Student: The target is a universal stress protein from Spirulina: MDKTPDQAIPFAEPKAITRILVAVDPRNTNPQVFAQALHLAQLHQSELHICHCLHDLLPPASGAFAGGSLGMYGGSFSPELFEQSQSLIQQEWERVNLWLQQFIDQAQSQGVKATAHHGEGDPGFYICKAAQDWHADLVVVGRRGRSGISEMLMGSVSNHVVHHAPCAVFVVQ

The starting nanobody is: QVQLVESGGGLVQVGGSLRLSCVVSGSDFSKYFVGWYRQAPGKRREMVADIFSDGDAAYAGSVKGRFTISRDNAKKTSYLQMNNVKPEDTGVYYCRLLEGDDYWGQGTQVTVSS

Here is the predicted structure of the unmutated complex.
Amino acid sequence: MDKTPDQAIPFAEPKAITRILVAVDPRNTNPQVFAQALHLAQLHQSELHICHCLHDLLPPASGAFAGGSLGMYGGSFSPELFEQSQSLIQQEWERVNLWLQQFIDQAQSQGVKATAHHGEGDPGFYICKAAQDWHADLVVVGRRGRSGISEMLMGSVSNHVVHHAPCAVFVVQ
Amino acid sequence: QVQLVESGGGLVQVGGSLRLSCVVSGSDFSKYFVGWYRQAPGKRREMVADIFSDGDAAYAGSVKGRFTISRDNAKKTSYLQMNNVKPEDTGVYYCRLLEGDDYWGQGTQVTVSS
């Protein structure tokens, strides 16, 4: 028979939040994601790290990548399409660099030490690895679902982060 | 004090291979990811590859399948193996350590000649 309603609860001391990583996405520009992360960093006197992961921008039909356009399917590839996709990739990197600098500038104007970086690949995986290796105490992400059908659902990136992040996750609705 | 020193750059023919090294000092290297970046003349610096503390890697699409990033935690060194190099791979290659502060090496020049 359980008789332990009188047992004292061993309340824990909270872990400090000294390193906050915020994942930003230009296609999902909920301004509250960064605003809340910055506000938390101010309240906790945390360092803020701003992370973005570009999706793989190479077209899957491009015969120019080394892995195997030749011979396997016998089709022709378009050098013009490959050159166009390479130019778009470089333009995207440029835009992301300039865009990330705006977040750094805003954080610094508010007295928060901030750094940023971006990578390429699977965003959920990349954000979790960055949080792990930057030793984030908190990861801030947006929820992402905006359509009427998916309004209650998390986006694939935020869902992956909630399940795999090495630390606490703050999901901004 | 954290210091990053790249080496291994030089002249390489189109289709050839080159191996770059980044030696890191003043850091607990094994706990942090290392990035490799490059900057072509007149262009901004761009990501090439990242190697995470557990050995997982992420690559820019332009180098995937041709370049391989690796690390040796005992030597506090990251390597970038560049195979099947192309003229567009020409540039200064930098390594980066994000250990809280953002640390960069001085860069090593890679020049691909036809």

Tutor: All structures and binding outcomes here are computed, and none has been tested by experiment.

Student: Numbering sequentially along each chain, what does S53->G do in the binder's CDR2?

Tutor: Predicted affinity decreases sharply. S53 hydrogen bonds to target D133 through both its side chain and its backbone, and the glycine variant has no reliable binding pose. Losing the hydroxyl and loosening the loop may both contribute. The starting design remains the template, which each step builds on.

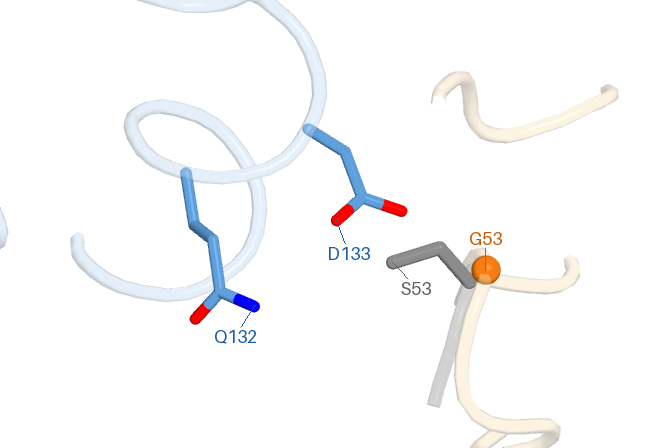
S53->G near target Q132 and D133, with the old side chain gray, the new one orange and target residues blue. Only one of the repeated predictions is pictured each time, with dashes for its possible hydrogen bonds; only those that persist from model to model count as bonds in the text.

Student: What about Y32->N in CDR1 with L98->M in CDR3?

Tutor: This variant is expected to be a weaker binder. Y32 rests against target H135, whereas asparagine only grazes H135 and D133. Methionine keeps leucine's contacts with target H49 and H117 but loses T115 and W134. Either loss could be responsible, and neither substitution is kept.

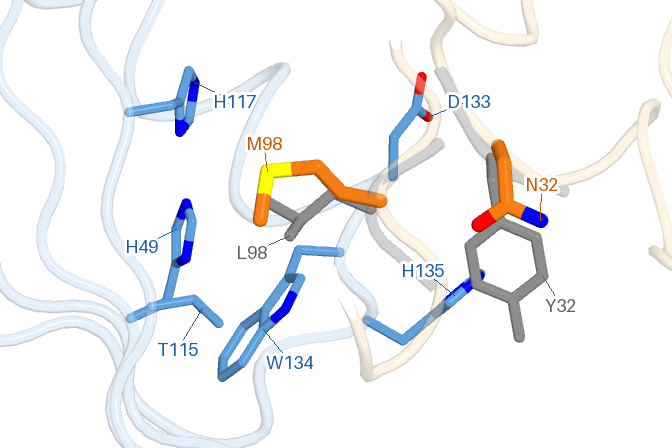
Y32->N and L98->M with target H49, T115, H117, D133, W134 and H135.

Student: And K31->S in CDR1 with G100->S in CDR3?

Tutor: Predicted affinity increases. Position 31 keeps its backbone hydrogen bond to target H135. Where G100 merely brushes the target, serine hydrogen bonds to E47 and, through its backbone, to K113. The binder's neighboring E99 also gains backbone bonds to target R19 and W134. A better seated CDR3 is a plausible cause, though the substitutions are not tested separately. Both enter the template.

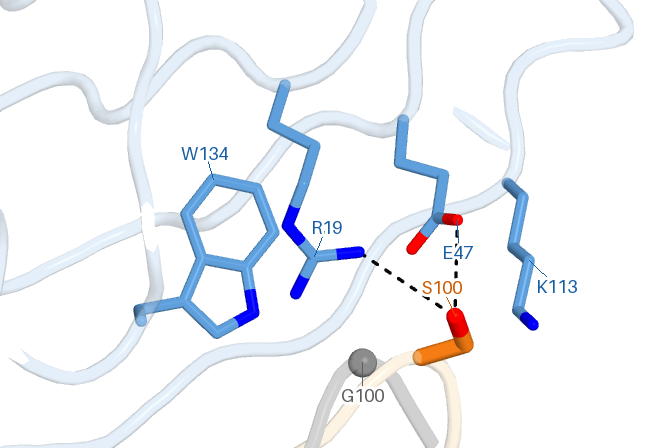
G100->S beside target R19, E47, K113 and W134.

Student: How does A58->V in CDR2 fare?

Tutor: A much weaker binder is expected, so alanine stays. Both side chains lie against target Y126, but with valine the binder's D50 loses its packing on that ring, R44 leaves target E94 and L98 leaves target H117. New contacts form with target W93 and T115, suggesting that the extra bulk shifts the whole binder.

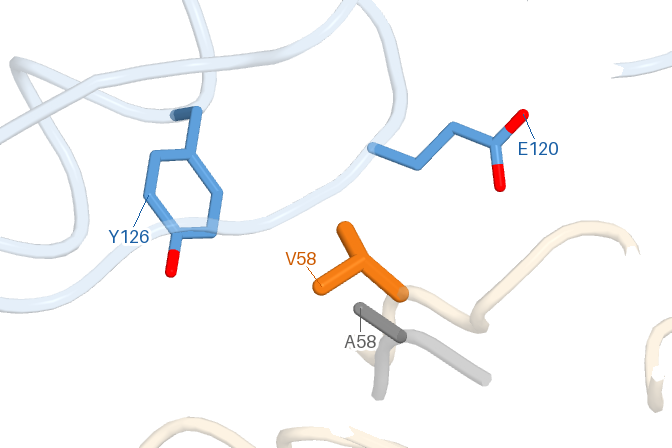
A58->V near target E120 and Y126.

Student: And A58->K at the same position?

Tutor: Predicted affinity again decreases steeply, this time with no trustworthy pose. Since both a branched hydrophobic side chain and a long charged one fare badly, the space beside target Y126 probably suits only something small.

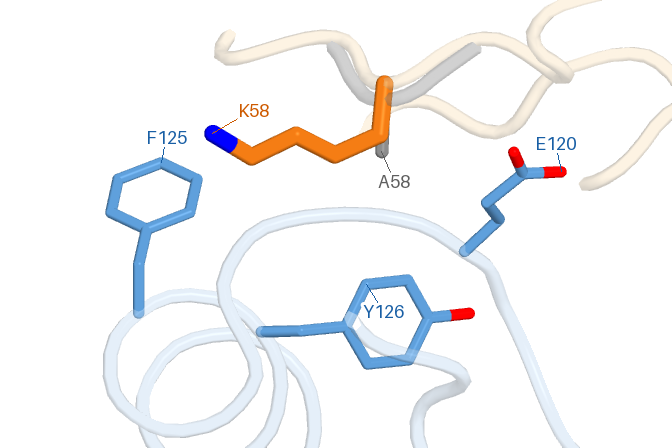
A58->K laid onto the template's pose, with target E120, F125 and Y126.

Student: What happens with Y32->H?

Tutor: It is expected to be a stronger binder and becomes the template. Histidine sits against target H135 just as tyrosine does, so the contacts don't explain the gain. It does preserve a flat aromatic ring for that contact.

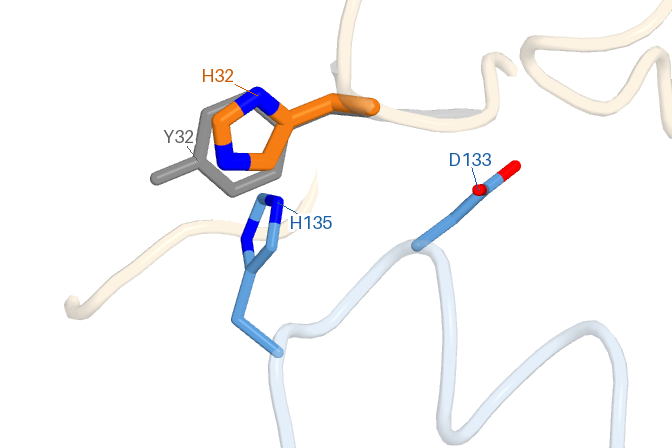
Y32->H next to target D133 and H135.

Student: What of S31->R together with F52->D in CDR2?

Tutor: There is a large decrease in predicted affinity, and the pair is dropped. S31 offers a backbone bond to target H135, and F52 lies across target Y126, K129 and D133, but the variant has no dependable pose. Aspartate removes a broad ring and could put negative charge beside D133, although the bulky arginine may share the blame.

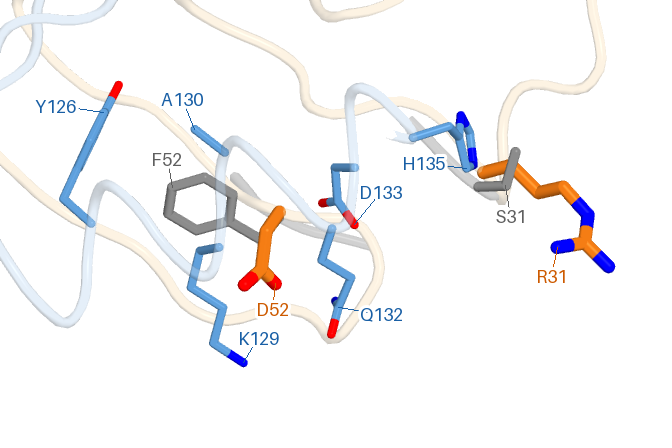
S31->R and F52->D laid onto the template's pose, with target Y126, K129, A130, Q132, D133 and H135.

Student: And H32->N with S100->D?

Tutor: Expect a far weaker binder, leaving the template unchanged. Asparagine trades the ring contact with target H135 for a bond to the backbone of target D133. Aspartate keeps the backbone bond to target K113 but loses serine's hydrogen bonds to R19 and E47, and the acidic E47 may repel it. The binder's D101 also loses its salt bridge to K113. The two effects can't be separated.

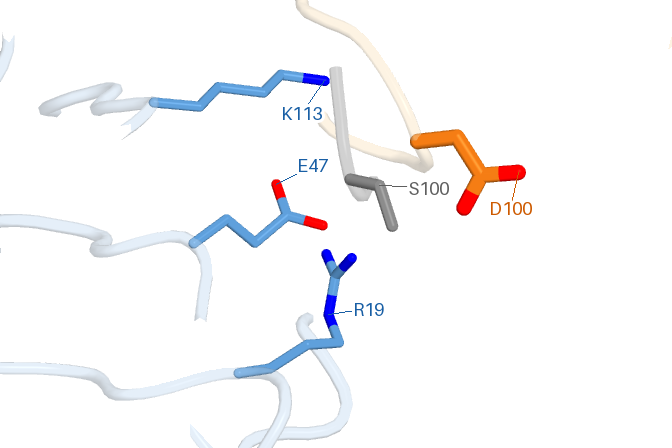
S100->D with target R19, E47 and K113.

Student: What does L98->I do?

Tutor: Predicted affinity increases, and isoleucine joins the template. In the preceding template, leucine touches target H49 and H117, while isoleucine also reaches T115 and W134. Branching closer to the backbone seems to fit this patch of strand and helix better, even though the binder's S100 gives up its bonds to target R19 and K113.

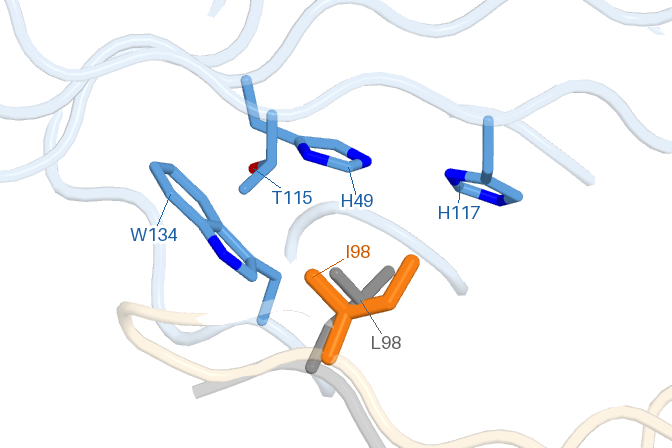
L98->I among target H49, T115, H117 and W134.

Student: What if S53->G is combined with D56->E in CDR2?

Tutor: The pair is expected to give a weaker binder and isn't kept. Glycine retains the backbone bond to target D133 but lacks serine's side-chain bonds to Q132 and D133. Glutamate still lies against target F125 and K129, without aspartate's salt bridge to K129. A pose survives here, so glycine at 53 doesn't always abolish it.

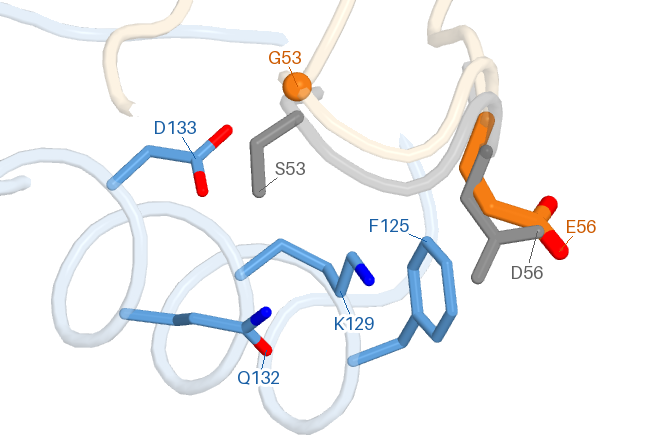
S53->G and D56->E with target F125, K129, Q132 and D133.

Student: How about R96->S in CDR3?

Tutor: Predicted affinity decreases greatly, so arginine stays. R96 hydrogen bonds to the backbone of target A116, in a strand, and the serine variant yields no convincing pose. Serine is probably too short to reach that strand.

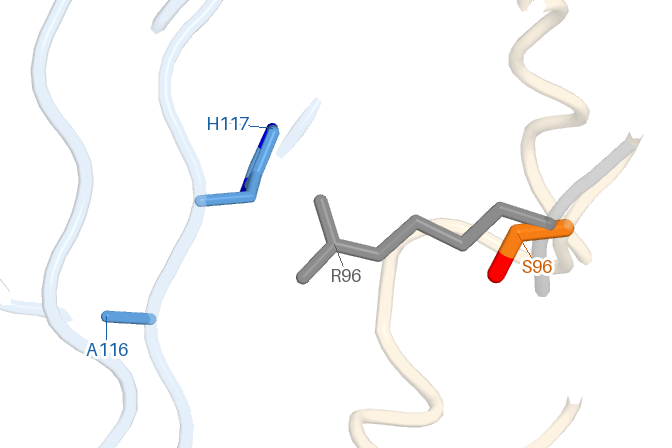
R96->S laid onto the template's pose, near target A116 and H117.

Student: And D56->N with D102->L in CDR3?

Tutor: A weaker binder is predicted, and the template stands. Asparagine keeps the contact with target F125 but loses K129. Leucine settles against target T115, which D102 only skims. Despite some new contacts elsewhere, the binder's R96 loses its bond to target A116 and F33 leaves target H117. That rearrangement may matter, but neither substitution can be singled out.

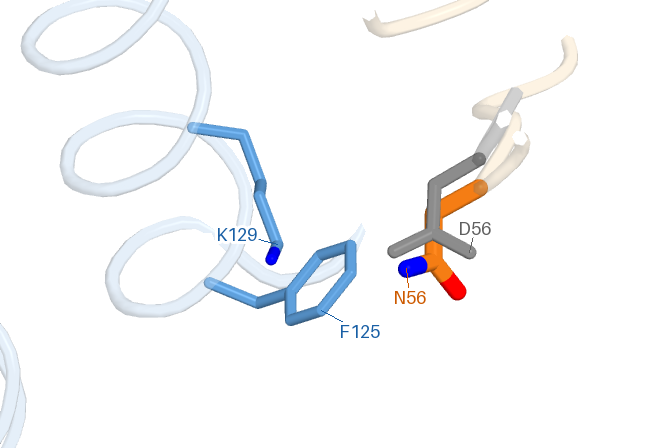
D56->N beside target F125 and K129.

Student: What does F33->H do in CDR1?

Tutor: Predicted affinity decreases, so phenylalanine is retained. F33 spans target H117 and D133, whereas histidine stays on D133, adds a backbone bond to it and loses H117. The larger, nonpolar ring appears better at bridging strand and helix.

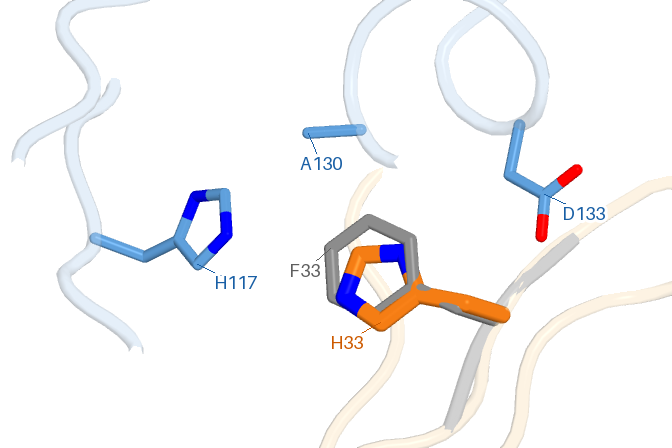
F33->H with target H117, A130 and D133.

Student: And D56->S by itself?

Tutor: Predicted affinity is essentially unchanged, and the template keeps aspartate. Serine still touches target F125 but loses both the packing and the salt bridge with K129. That bridge therefore looks dispensable, which suggests that the earlier decreases involving position 56 owe more to the accompanying substitutions.

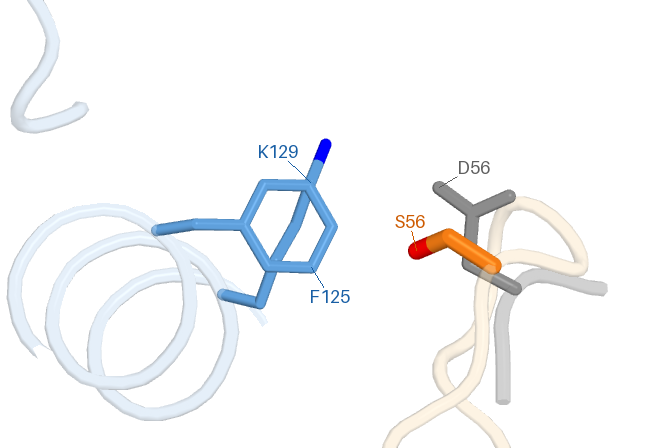
D56->S near target F125 and K129.

Student: What about D54->E in CDR2?

Tutor: It is expected to bind about as well as the template, which stays as it is. Glutamate preserves the salt bridge to target K129 and gains a hydrogen bond to Q132, while the binder's S53 loses its own bond to Q132. The exchange seems to cancel out.

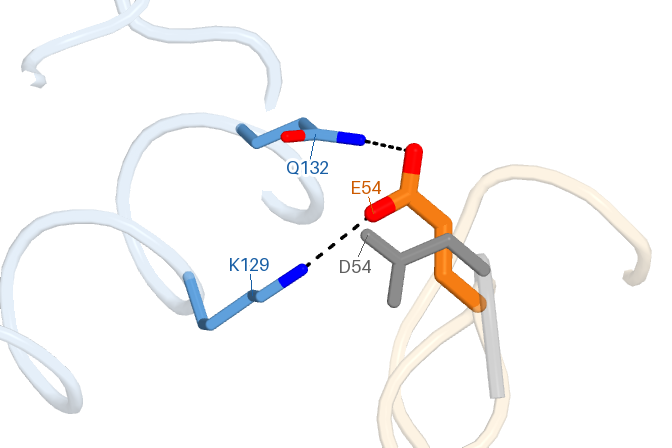
D54->E with target K129 and Q132.

Student: And I98->N?

Tutor: A much weaker binder is expected, and isoleucine stays. Asparagine hydrogen bonds to target H49 and W134 and still touches W134, but gives up isoleucine's packing on H49, T115 and H117. Those bonds apparently can't repay the loss of a nonpolar side chain among these rings.

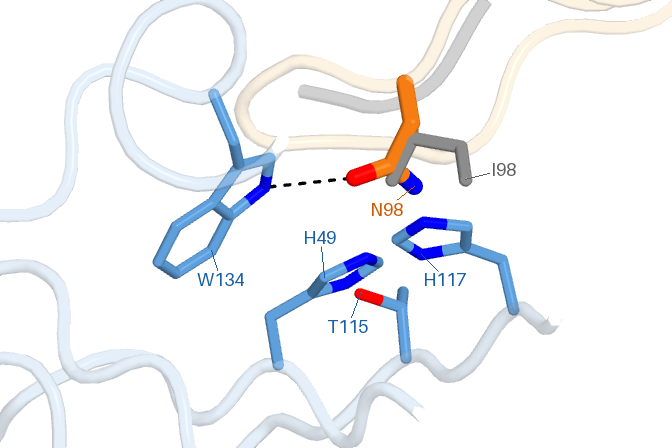
I98->N among target H49, T115, H117 and W134.

Student: Which design comes out best overall?

Tutor: The template carrying K31->S, Y32->H, L98->I and G100->S, which has a confidently modelled interface and is expected to be a much stronger binder than the start: QVQLVESGGGLVQVGGSLRLSCVVSGSDFSSHFVGWYRQAPGKRREMVADIFSDGDAAYAGSVKGRFTISRDNAKKTSYLQMNNVKPEDTGVYYCRLIESDDYWGQGTQVTVSS

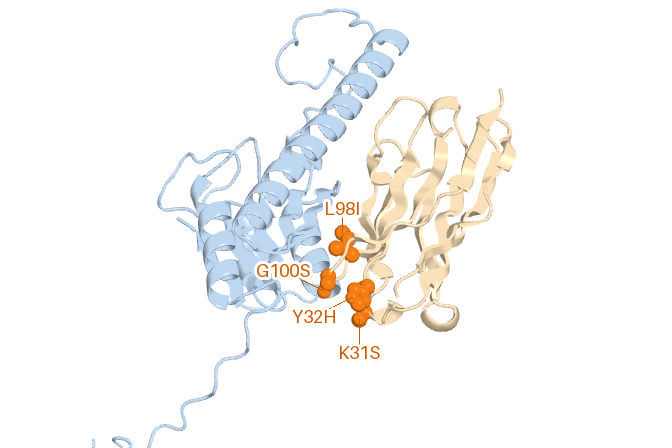
The final complex, with the target pale blue, the binder pale orange and side chains that differ from the start as orange spheres.

Student: So what does this target want from a binder?

Tutor: The predictions favor nonpolar packing on its strands, with isoleucine at binder position 98 against target H49, T115, H117 and the nearby helical W134, and phenylalanine at 33 bridging H117 and D133. They favor arginine at 96 to reach the target's backbone at A116, and histidine at 32 against H135. Serine at 100 bonding to target E47 also looks useful, though it is only tested alongside other changes.

Along the target helix from F125 to D133, they favor a hydroxyl at binder position 53, a small residue at 58 and probably an aromatic ring at 52. Position 54 accepts either acid, and 56 can give up its charge. Framework R44 and M47 extend the modelled interface to target E94 and W93 but remain untested.

The predictions argue against bulk at 58, glycine at 53, a short side chain at 96, and trading the packing at 33 or 98 for hydrogen bonds. Less certainly, they disfavor asparagine at 32 and aspartate at 52 or 100.